# Review of minibinder substitutions against a Bacillota esterase

The starting design is a 64-residue, four-helix minibinder that sits mostly against the loops of its target, an esterase from Bacillota.

Target: MIAEGKHIYIYGEKGKAAPLIVMNTFQGNGSDVYSALCTIAEKELNLAVISDINWNEEMSPWECAPLYKNDSPYTGGADKYLDKLTGSIIPAIKAELGAEPEYTAIAGYSLGGLFAIYSLYRTDVFSRAVSASGSMWYPSFLEYAEKNNFGKMPSRVYFSLGDREARTRNALLSTVEDKTGKVYDQYKNKGIETTFEMNPGNHFKDADLRLAKGIAWILK

Starting design: FKSILKKMLKILENKGQQDMLKRLKRIINDDDDADEDFEKIFYKLMDHTDDELKMVEAMLKEFR

Predicted complex (target, then binder):
Amino acid sequence: MIAEGKHIYIYGEKGKAAPLIVMNTFQGNGSDVYSALCTIAEKELNLAVISDINWNEEMSPWECAPLYKNDSPYTGGADKYLDKLTGSIIPAIKAELGAEPEYTAIAGYSLGGLFAIYSLYRTDVFSRAVSASGSMWYPSFLEYAEKNNFGKMPSRVYFSLGDREARTRNALLSTVEDKTGKVYDQYKNKGIETTFEMNPGNHFKDADLRLAKGIAWILK
Amino acid sequence: FKSILKKMLKILENKGQQDMLKRLKRIINDDDDADEDFEKIFYKLMDHTDDELKMVEAMLKEFR
């Protein structure tokens, strides 16, 4: 289906009032994530993959200089996209499913993981979240999370990283493990059911499996 | 995501972009610091107007 100029791919049996997991991606249909999820999840779910995301604009909470020289900047359009996501895209997905989900959750990889966590402060739509290799290094995000309240207190939040992701001379990226750990500690101290899993490898390794493990965890 | 990685590599190969292809393979497969390889790839892409090469640039950002 198409909504707000995005191709949307819906997986799982419709009409069942199962949990709805929403995932944003720049490119692709999420079939690799769903295939991995089918091998490890013990509960029925619907996975809705929203493709054609304008990544640096729609996944970023505010403006940020690029990580690397000659790269494009992050432009801070997440709030505008979140209005489209909650006001138009998710209602259209629910209409296509033909039943009200048990709950709605959000999952993402990298900057999409950052957006998933950021969304918890900006809307009350998501009761659970997955950040797999999420960009918790993002400037001022840890401070934002410490100073702001959730739109709705989430019940389960999953964090993961590759164990080699902080091995970099980049001053921001090298902070990712520490900053992810601090967001995790904050949520744990608030009584949110949460975990922080370290996976083998760099940022690029097993992204589909890392997402699937996070989604399977929040379904419990 | 593995299909996204395959698409980037295929575009770079089809466009004859051997230096970027080698660097991207290093970024994906090696556990070492990738900063120089990213900077060199973005330097090569900054002046291009080819739609598929701009798509590679955007796809790389999904993994950062």
């Amino acid at each position: 289906m198409i909504a707000e100029g995005k191709h949307i791919y819906i997986y799982g049996e419709k009409g069942k009032a199962a949990p709805l997991i929403v995932m944003n991606t720049f490119q692709g249909n999420g079939s690799d994530v769903y295939s991995a999820l089918c091998t490890i999840a013990e509960k029925e779910l619907n996975l809705a993959v929203i493709s054609d995301i304008n990544w640096n604009e729609e996944m970023s909470p505010w403006e940020c200089a690029p990580l690397y020289k000659n790269d494009s900047p992050y432009t801070g359009g997440a709030d505008k996209y979140l209005d489209k996501l909650t006001g138009s895209i998710i209602p259209a997905i629910k209409a296509e499913l033909g039943a009200e989900p048990e709950y709605t959750a959000i999952a993402g990889y990298s900057l999409g993981g950052l957006f998933a966590i950021y969304s918890l402060y900006r809307t009350d739509v998501f009761s659970r979240a997955v950040s797999a290799s999420g960009s918790m290094w993002y400037p001022s995000f840890l401070e934002y999370a410490e100073k702001n309240n959730f739109g709705k207190m989430p019940s389960r939040v999953y964090f993961s990283l590759g164990d080699r992701e902080a091995r970099t001379r980049n001053a921001l990226l090298s902070t990712v493990e520490d900053k992810t750990g601090k967001v995790y500690d904050q949520y744990k101290n608030k009584g949110i059911e949460t975990t922080f899993e370290m996976n083998p490898g760099n940022h690029f390794k097993d992204a589909d499996l890392r997402l699937a493990k996070g989604i399977a965890w929040i379904l419990k | 995501f593995k299909s996204i990685l395959k698409k980037m590599l295929k575009i770079l190969e089809n466009k004859g972009q051997q230096d970027m292809l080698k660097r991207l393979k290093r970024i994906i497969n090696d556990d070492d610091d990738a900063d120089e390889d990213f900077e060199k790839i973005f330097y090569k892409l900054m002046d291009h107007t080819d739609d598929e090469l701009k798509m590679v640039e955007a796809m790389l950002k999904e993994f950062r």

All structures and binding outcomes here are predicted, and none is measured.

The binder's F1 rests among target Y109, A207, D208 and L211, while its L5, I27, I28, F38 and F63 gather around target F204. Helix 3 runs along the target loop from Y68 to D71, helix 4 covers target F26, and the binder's tail reaches target S110. Each mutant is made from, and compared with, the best design so far, called the incumbent.

1. In the D35F mutant, the binder's predicted hold on the target is far weaker. In the incumbent, D35 in helix 3 leans on target Y68 and hydrogen-bonds to target T168. Phenylalanine cannot make that side-chain bond, but the mutant has no reliable placement, so the cause is uncertain. The starting design remains the incumbent.

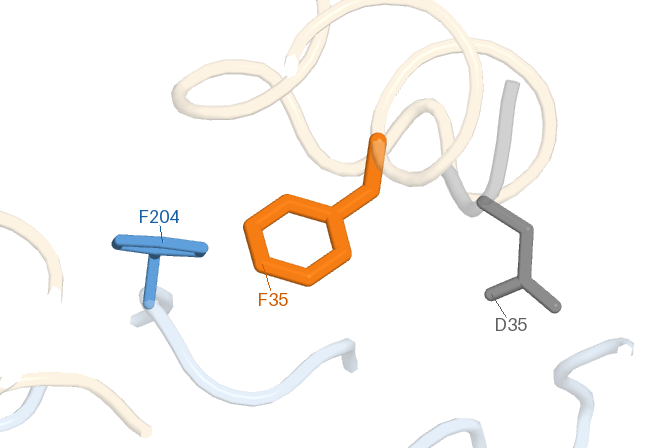
D35F near target F204, with the old binder laid onto the new pose, the old side chain gray, the new one orange and the target's residues blue. Only one of the repeated predictions is pictured each time, with dashes for its possible hydrogen bonds; some don't hold up in repeat predictions, and the text doesn't count them.

2. Computed for D31Q: much weaker binding to the target. The binder's D31, in the loop before helix 3, only grazes target R164 and N202, yet the mutant finds no convincing position. Such light contacts do not explain the loss, though the negative charge or the shape of the loop may matter. D31 stays.

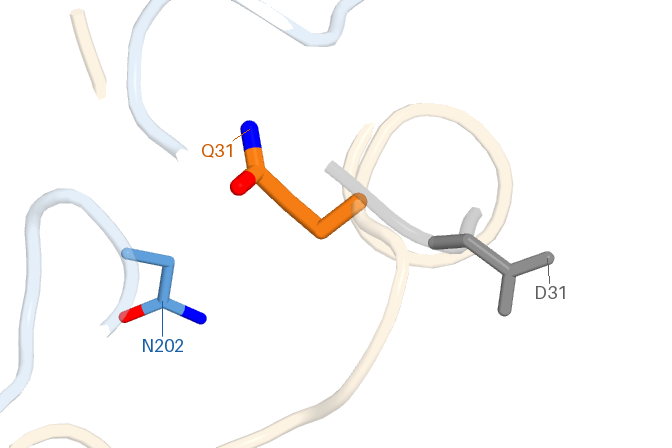
D31Q beside target N202, with the old binder overlaid on the new pose.

3. Against the target, F63V makes for a far worse predicted binder. F63, at the end of helix 4, lies against target F204 and bonds through its backbone to target H203. With valine, the binder cannot be placed with confidence. A short, branched side chain plausibly misses the neighbouring ring and suits the helix less well. F63 is retained.

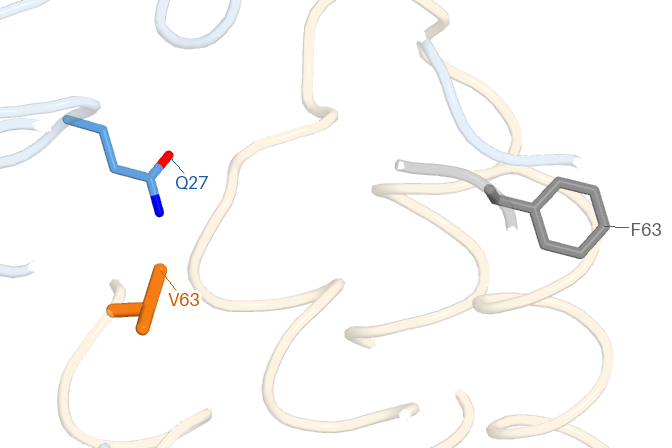
F63V and target Q27, with the old binder superimposed on the new pose.

4. Checked in silico, D35P looks like a large downgrade. The aspartate's contacts with target Y68 and T168 give way to an uncertain placement of the whole binder. Proline restricts the backbone and, like phenylalanine, lacks a polar side chain, so the starting design may depend on the bond to target T168. The mutant is dropped.

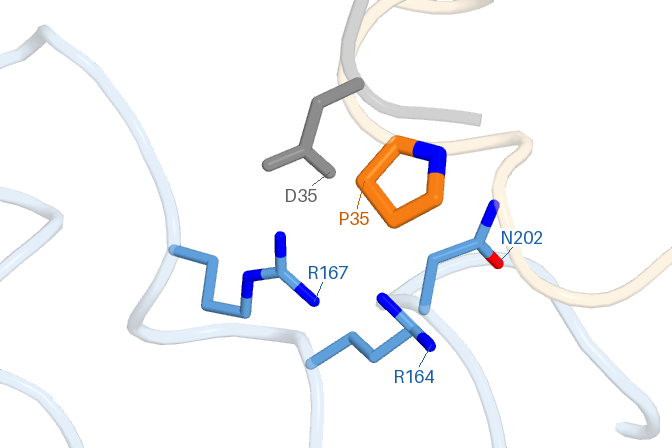
D35P with target R164, R167 and N202, the old binder laid onto the new pose.

5. In the R64I mutant, the binder's modelled hold is stronger. The terminal arginine touches target Y68 and forms a salt bridge with target D71. Isoleucine gives up that bridge, lies against both target L67 and Y68, and keeps the backbone bond to target S110. Elsewhere, binder D30 meets target R164, and binder D35 gains hydrogen bonds to target Y68 and the backbone of target R169. A compact nonpolar side chain seems to suit this leucine and tyrosine surface better than a long charged one. This mutant becomes the incumbent.

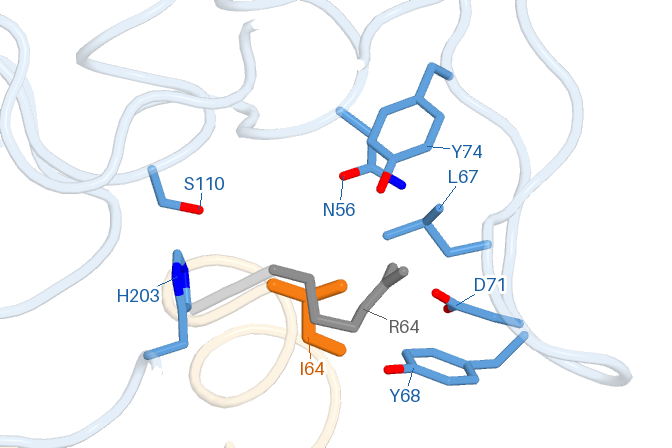
R64I among target N56, L67, Y68, D71, Y74, S110 and H203.

6. Computed for F38R: weaker binding to the target. F38 in helix 3 touches the rings of target Y68 and F204. Arginine stays against the tyrosine and adds a hydrogen bond to it, but loses target F204, as does binder I28. The bond from binder S3 to target D32 also goes. The new polar contact apparently does not repay the lost packing, and F38 stays.

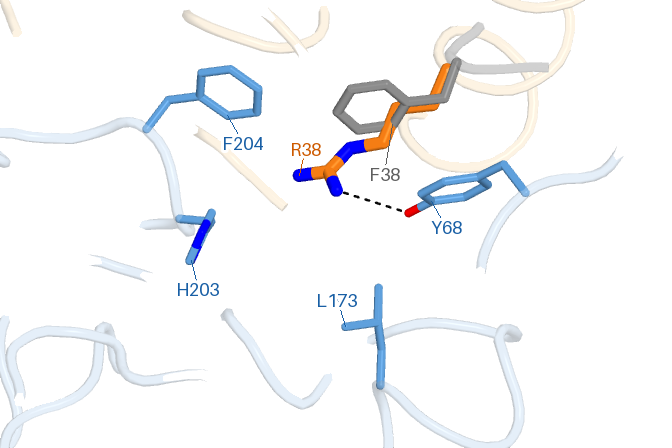
F38R with target Y68, L173, H203 and F204.

7. D33L makes for a much worse binder in the prediction. The binder's loop residue D33, salt-bridged to target R169 at the start, only brushes it in the incumbent. The leucine mutant has no dependable pose to inspect. Aspartate may supply useful charge near the arginine or steady the turn into helix 3, but the contacts do not settle this. The incumbent stands.

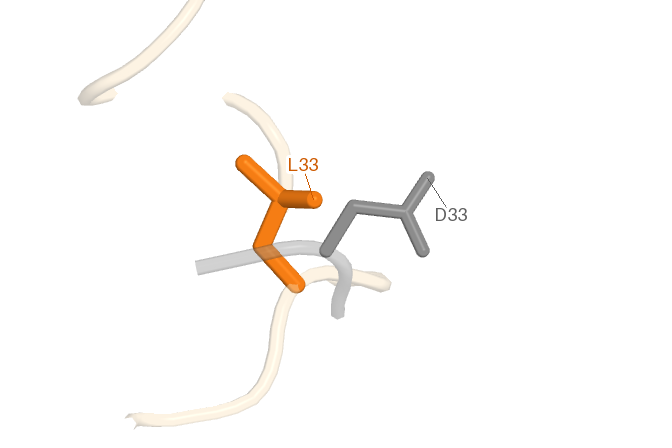
D33L, with the old binder overlaid on the new pose and no target residue near enough to draw.

8. Checked in silico, Y43S looks like a wash. Y43 in helix 3 rests on target N70, which the smaller serine scarcely reaches. The salt bridge to target R164 passes from binder D30 to binder D31, D30 leaves target N202, and binder D35 picks up target N170. Either the ring contributes little or these shifts offset its loss. The substitution is not carried forward.

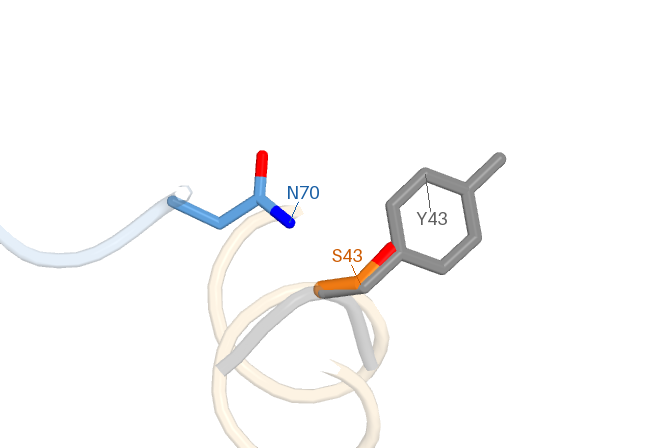
Y43S next to target N70.

9. In the D35F mutant, now built on R64I, the predicted hold on the target is stronger. Aspartate's hydrogen bonds to target Y68, T168 and R169 are exchanged for ring packing against target L67, Y68, N170 and L173. The backbones of binder F1 and K2 gain bonds to target D32, and that of binder D30 to target R164. Binder I4 leaves target Q27, and binder L5 and I28 leave target F204. Only R64I separates this mutant from the first, so the value of phenylalanine depends on position 64. Perhaps isoleucine, also touching target L67 and Y68, prepares a nonpolar seat for the ring. The incumbent now carries both substitutions.

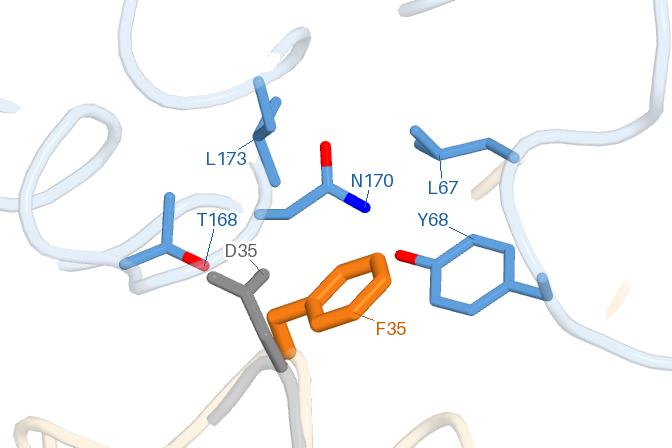
D35F among target L67, Y68, T168, N170 and L173, with the old binder laid onto the new pose.

10. Computed for F1M: far weaker binding to the target. The binder's first residue nestles among target V33, Y109, A207, D208 and L211, with backbone bonds to target D32 and D208. The methionine mutant yields no trustworthy arrangement. Since methionine is also nonpolar, this patch probably needs the breadth and rigidity of a ring. F1 is kept.

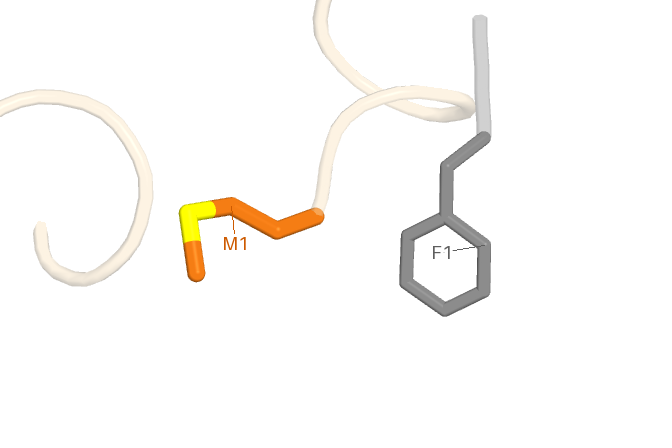
F1M, with the old binder superimposed on the new pose and no target residue within drawing range.

11. Against the target, M46N is predicted to make a far worse binder. M46 in helix 3 lies on target N70, whereas asparagine hardly meets it. Binder D30 also loses its packing and backbone bond with target R164, and binder K61 its hydrogen bond to target N56. Thinning the target N70 contact is tolerated in Y43S, so the larger cost here may come from disturbing the binder's fold, asparagine being a poor helix former. M46 remains.

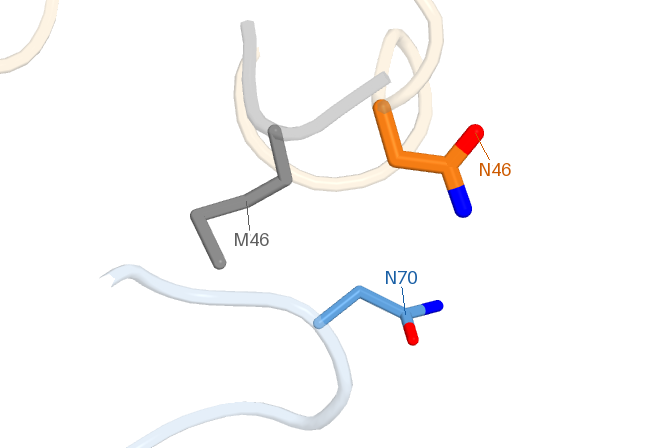
M46N beside target N70.

12. Checked in silico, K2R looks about level with the incumbent. K2, at the start of helix 1, bonds through its backbone to target D32 and D208, and arginine does the same. Both side chains are long and positive, which is consistent with their being interchangeable here. The incumbent keeps lysine.

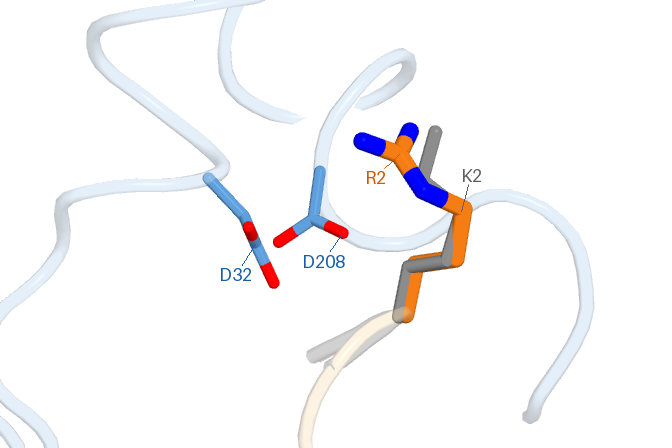
K2R with target D32 and D208.

13. In the K2N mutant, the binder's computed hold is much weaker. Asparagine retains the backbone bond to target D208 but loses the one to target D32. Since arginine is tolerated, a likely reading is that positive charge helps seat the binder's N-terminus beside these acidic residues, although no salt bridge from this position is seen. Lysine again stays.

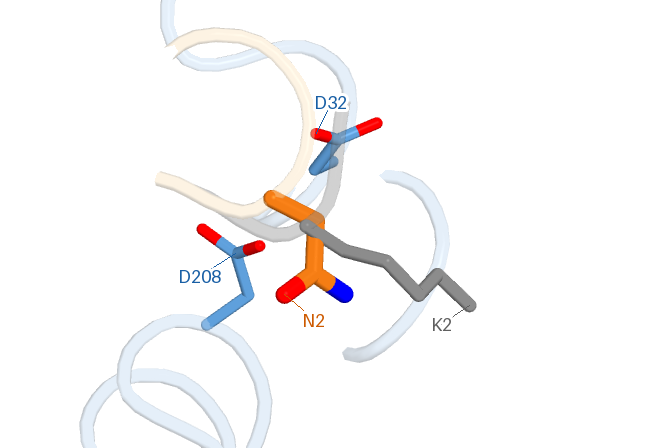
K2N with target D32 and D208.

14. Computed for E57R: tighter binding to the target. E57 in helix 4 has no lasting target contact in the incumbent, and in the starting design it lies near the like charge of target D71. Arginine reaches the backbone of target N70 with a hydrogen bond, while binder I64 loses touch with target W55. The new bond and a more compatible charge probably both help. E57R joins the incumbent.

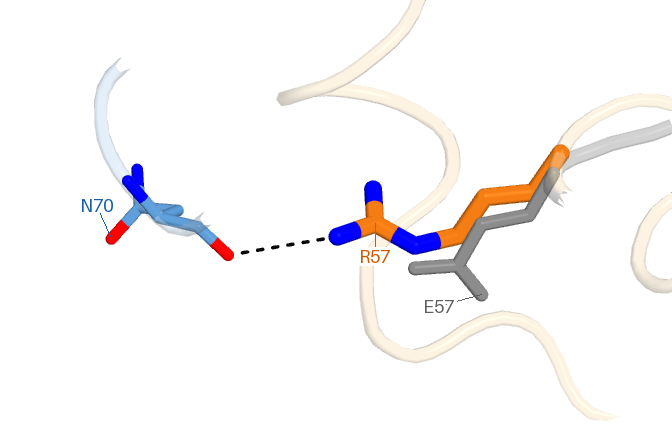
E57R beside target N70.

15. Against the target, the reversion F35D makes for a worse predicted binder. The ring's packing on target L67, Y68, N170 and L173 is replaced by hydrogen bonds to target T168 and R169 and a salt bridge with the latter. Binder D30 gains contact with target N202, and binder F42 with target Y68. However, binder A34 leaves target N202 and F204, and binder F1 loses its bond to target D32. With I64 present, nonpolar packing again appears to be worth more here than polar bonds. F35 stays.

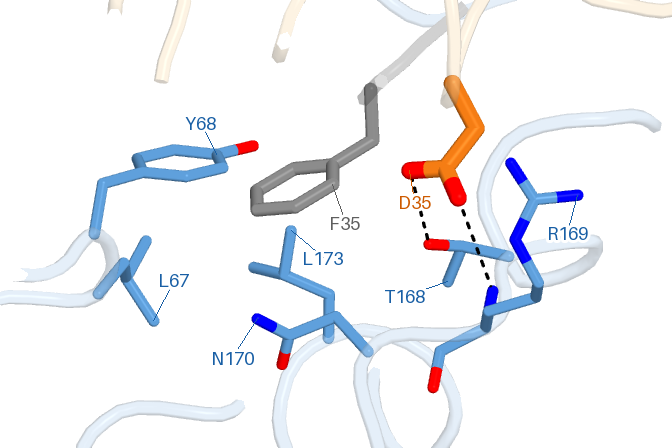
F35D among target L67, Y68, T168, R169, N170 and L173.

The best design overall is mutant 14, which carries D35F, E57R and R64I. It is predicted to bind far better than the start, and its interface is modelled with confidence.

Final design: FKSILKKMLKILENKGQQDMLKRLKRIINDDDDAFEDFEKIFYKLMDHTDDELKMVRAMLKEFI

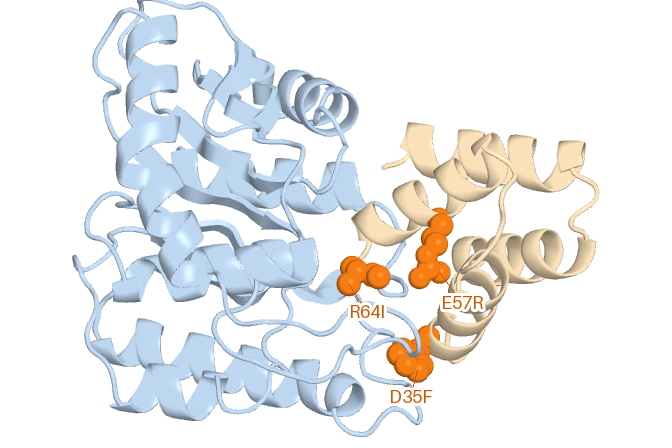
The whole final complex, with the target pale blue, the binder pale orange and the side chains that differ from the start as orange spheres.

For this target, the predictions favor aromatic and nonpolar anchors. They prefer phenylalanine at binder position 1, against the target patch around Y109 and L211, and at positions 38 and 63, against target F204. Around target L67 and Y68 they favor binder I64 together with F35, a ring that helps with isoleucine at 64 and is very costly with arginine there.

Around these anchors, they favor lysine or arginine at binder position 2, aspartates at 31 and 33 near the target's arginine-rich loop, methionine at 46, and arginine at 57 facing target N70. Position 43 accepts serine about as well as tyrosine. The changes to avoid are trading the anchor rings for flexible, smaller or charged side chains, removing the charge at 2, 31 or 33, and placing asparagine at 46 or, at least in the starting design, proline at 35.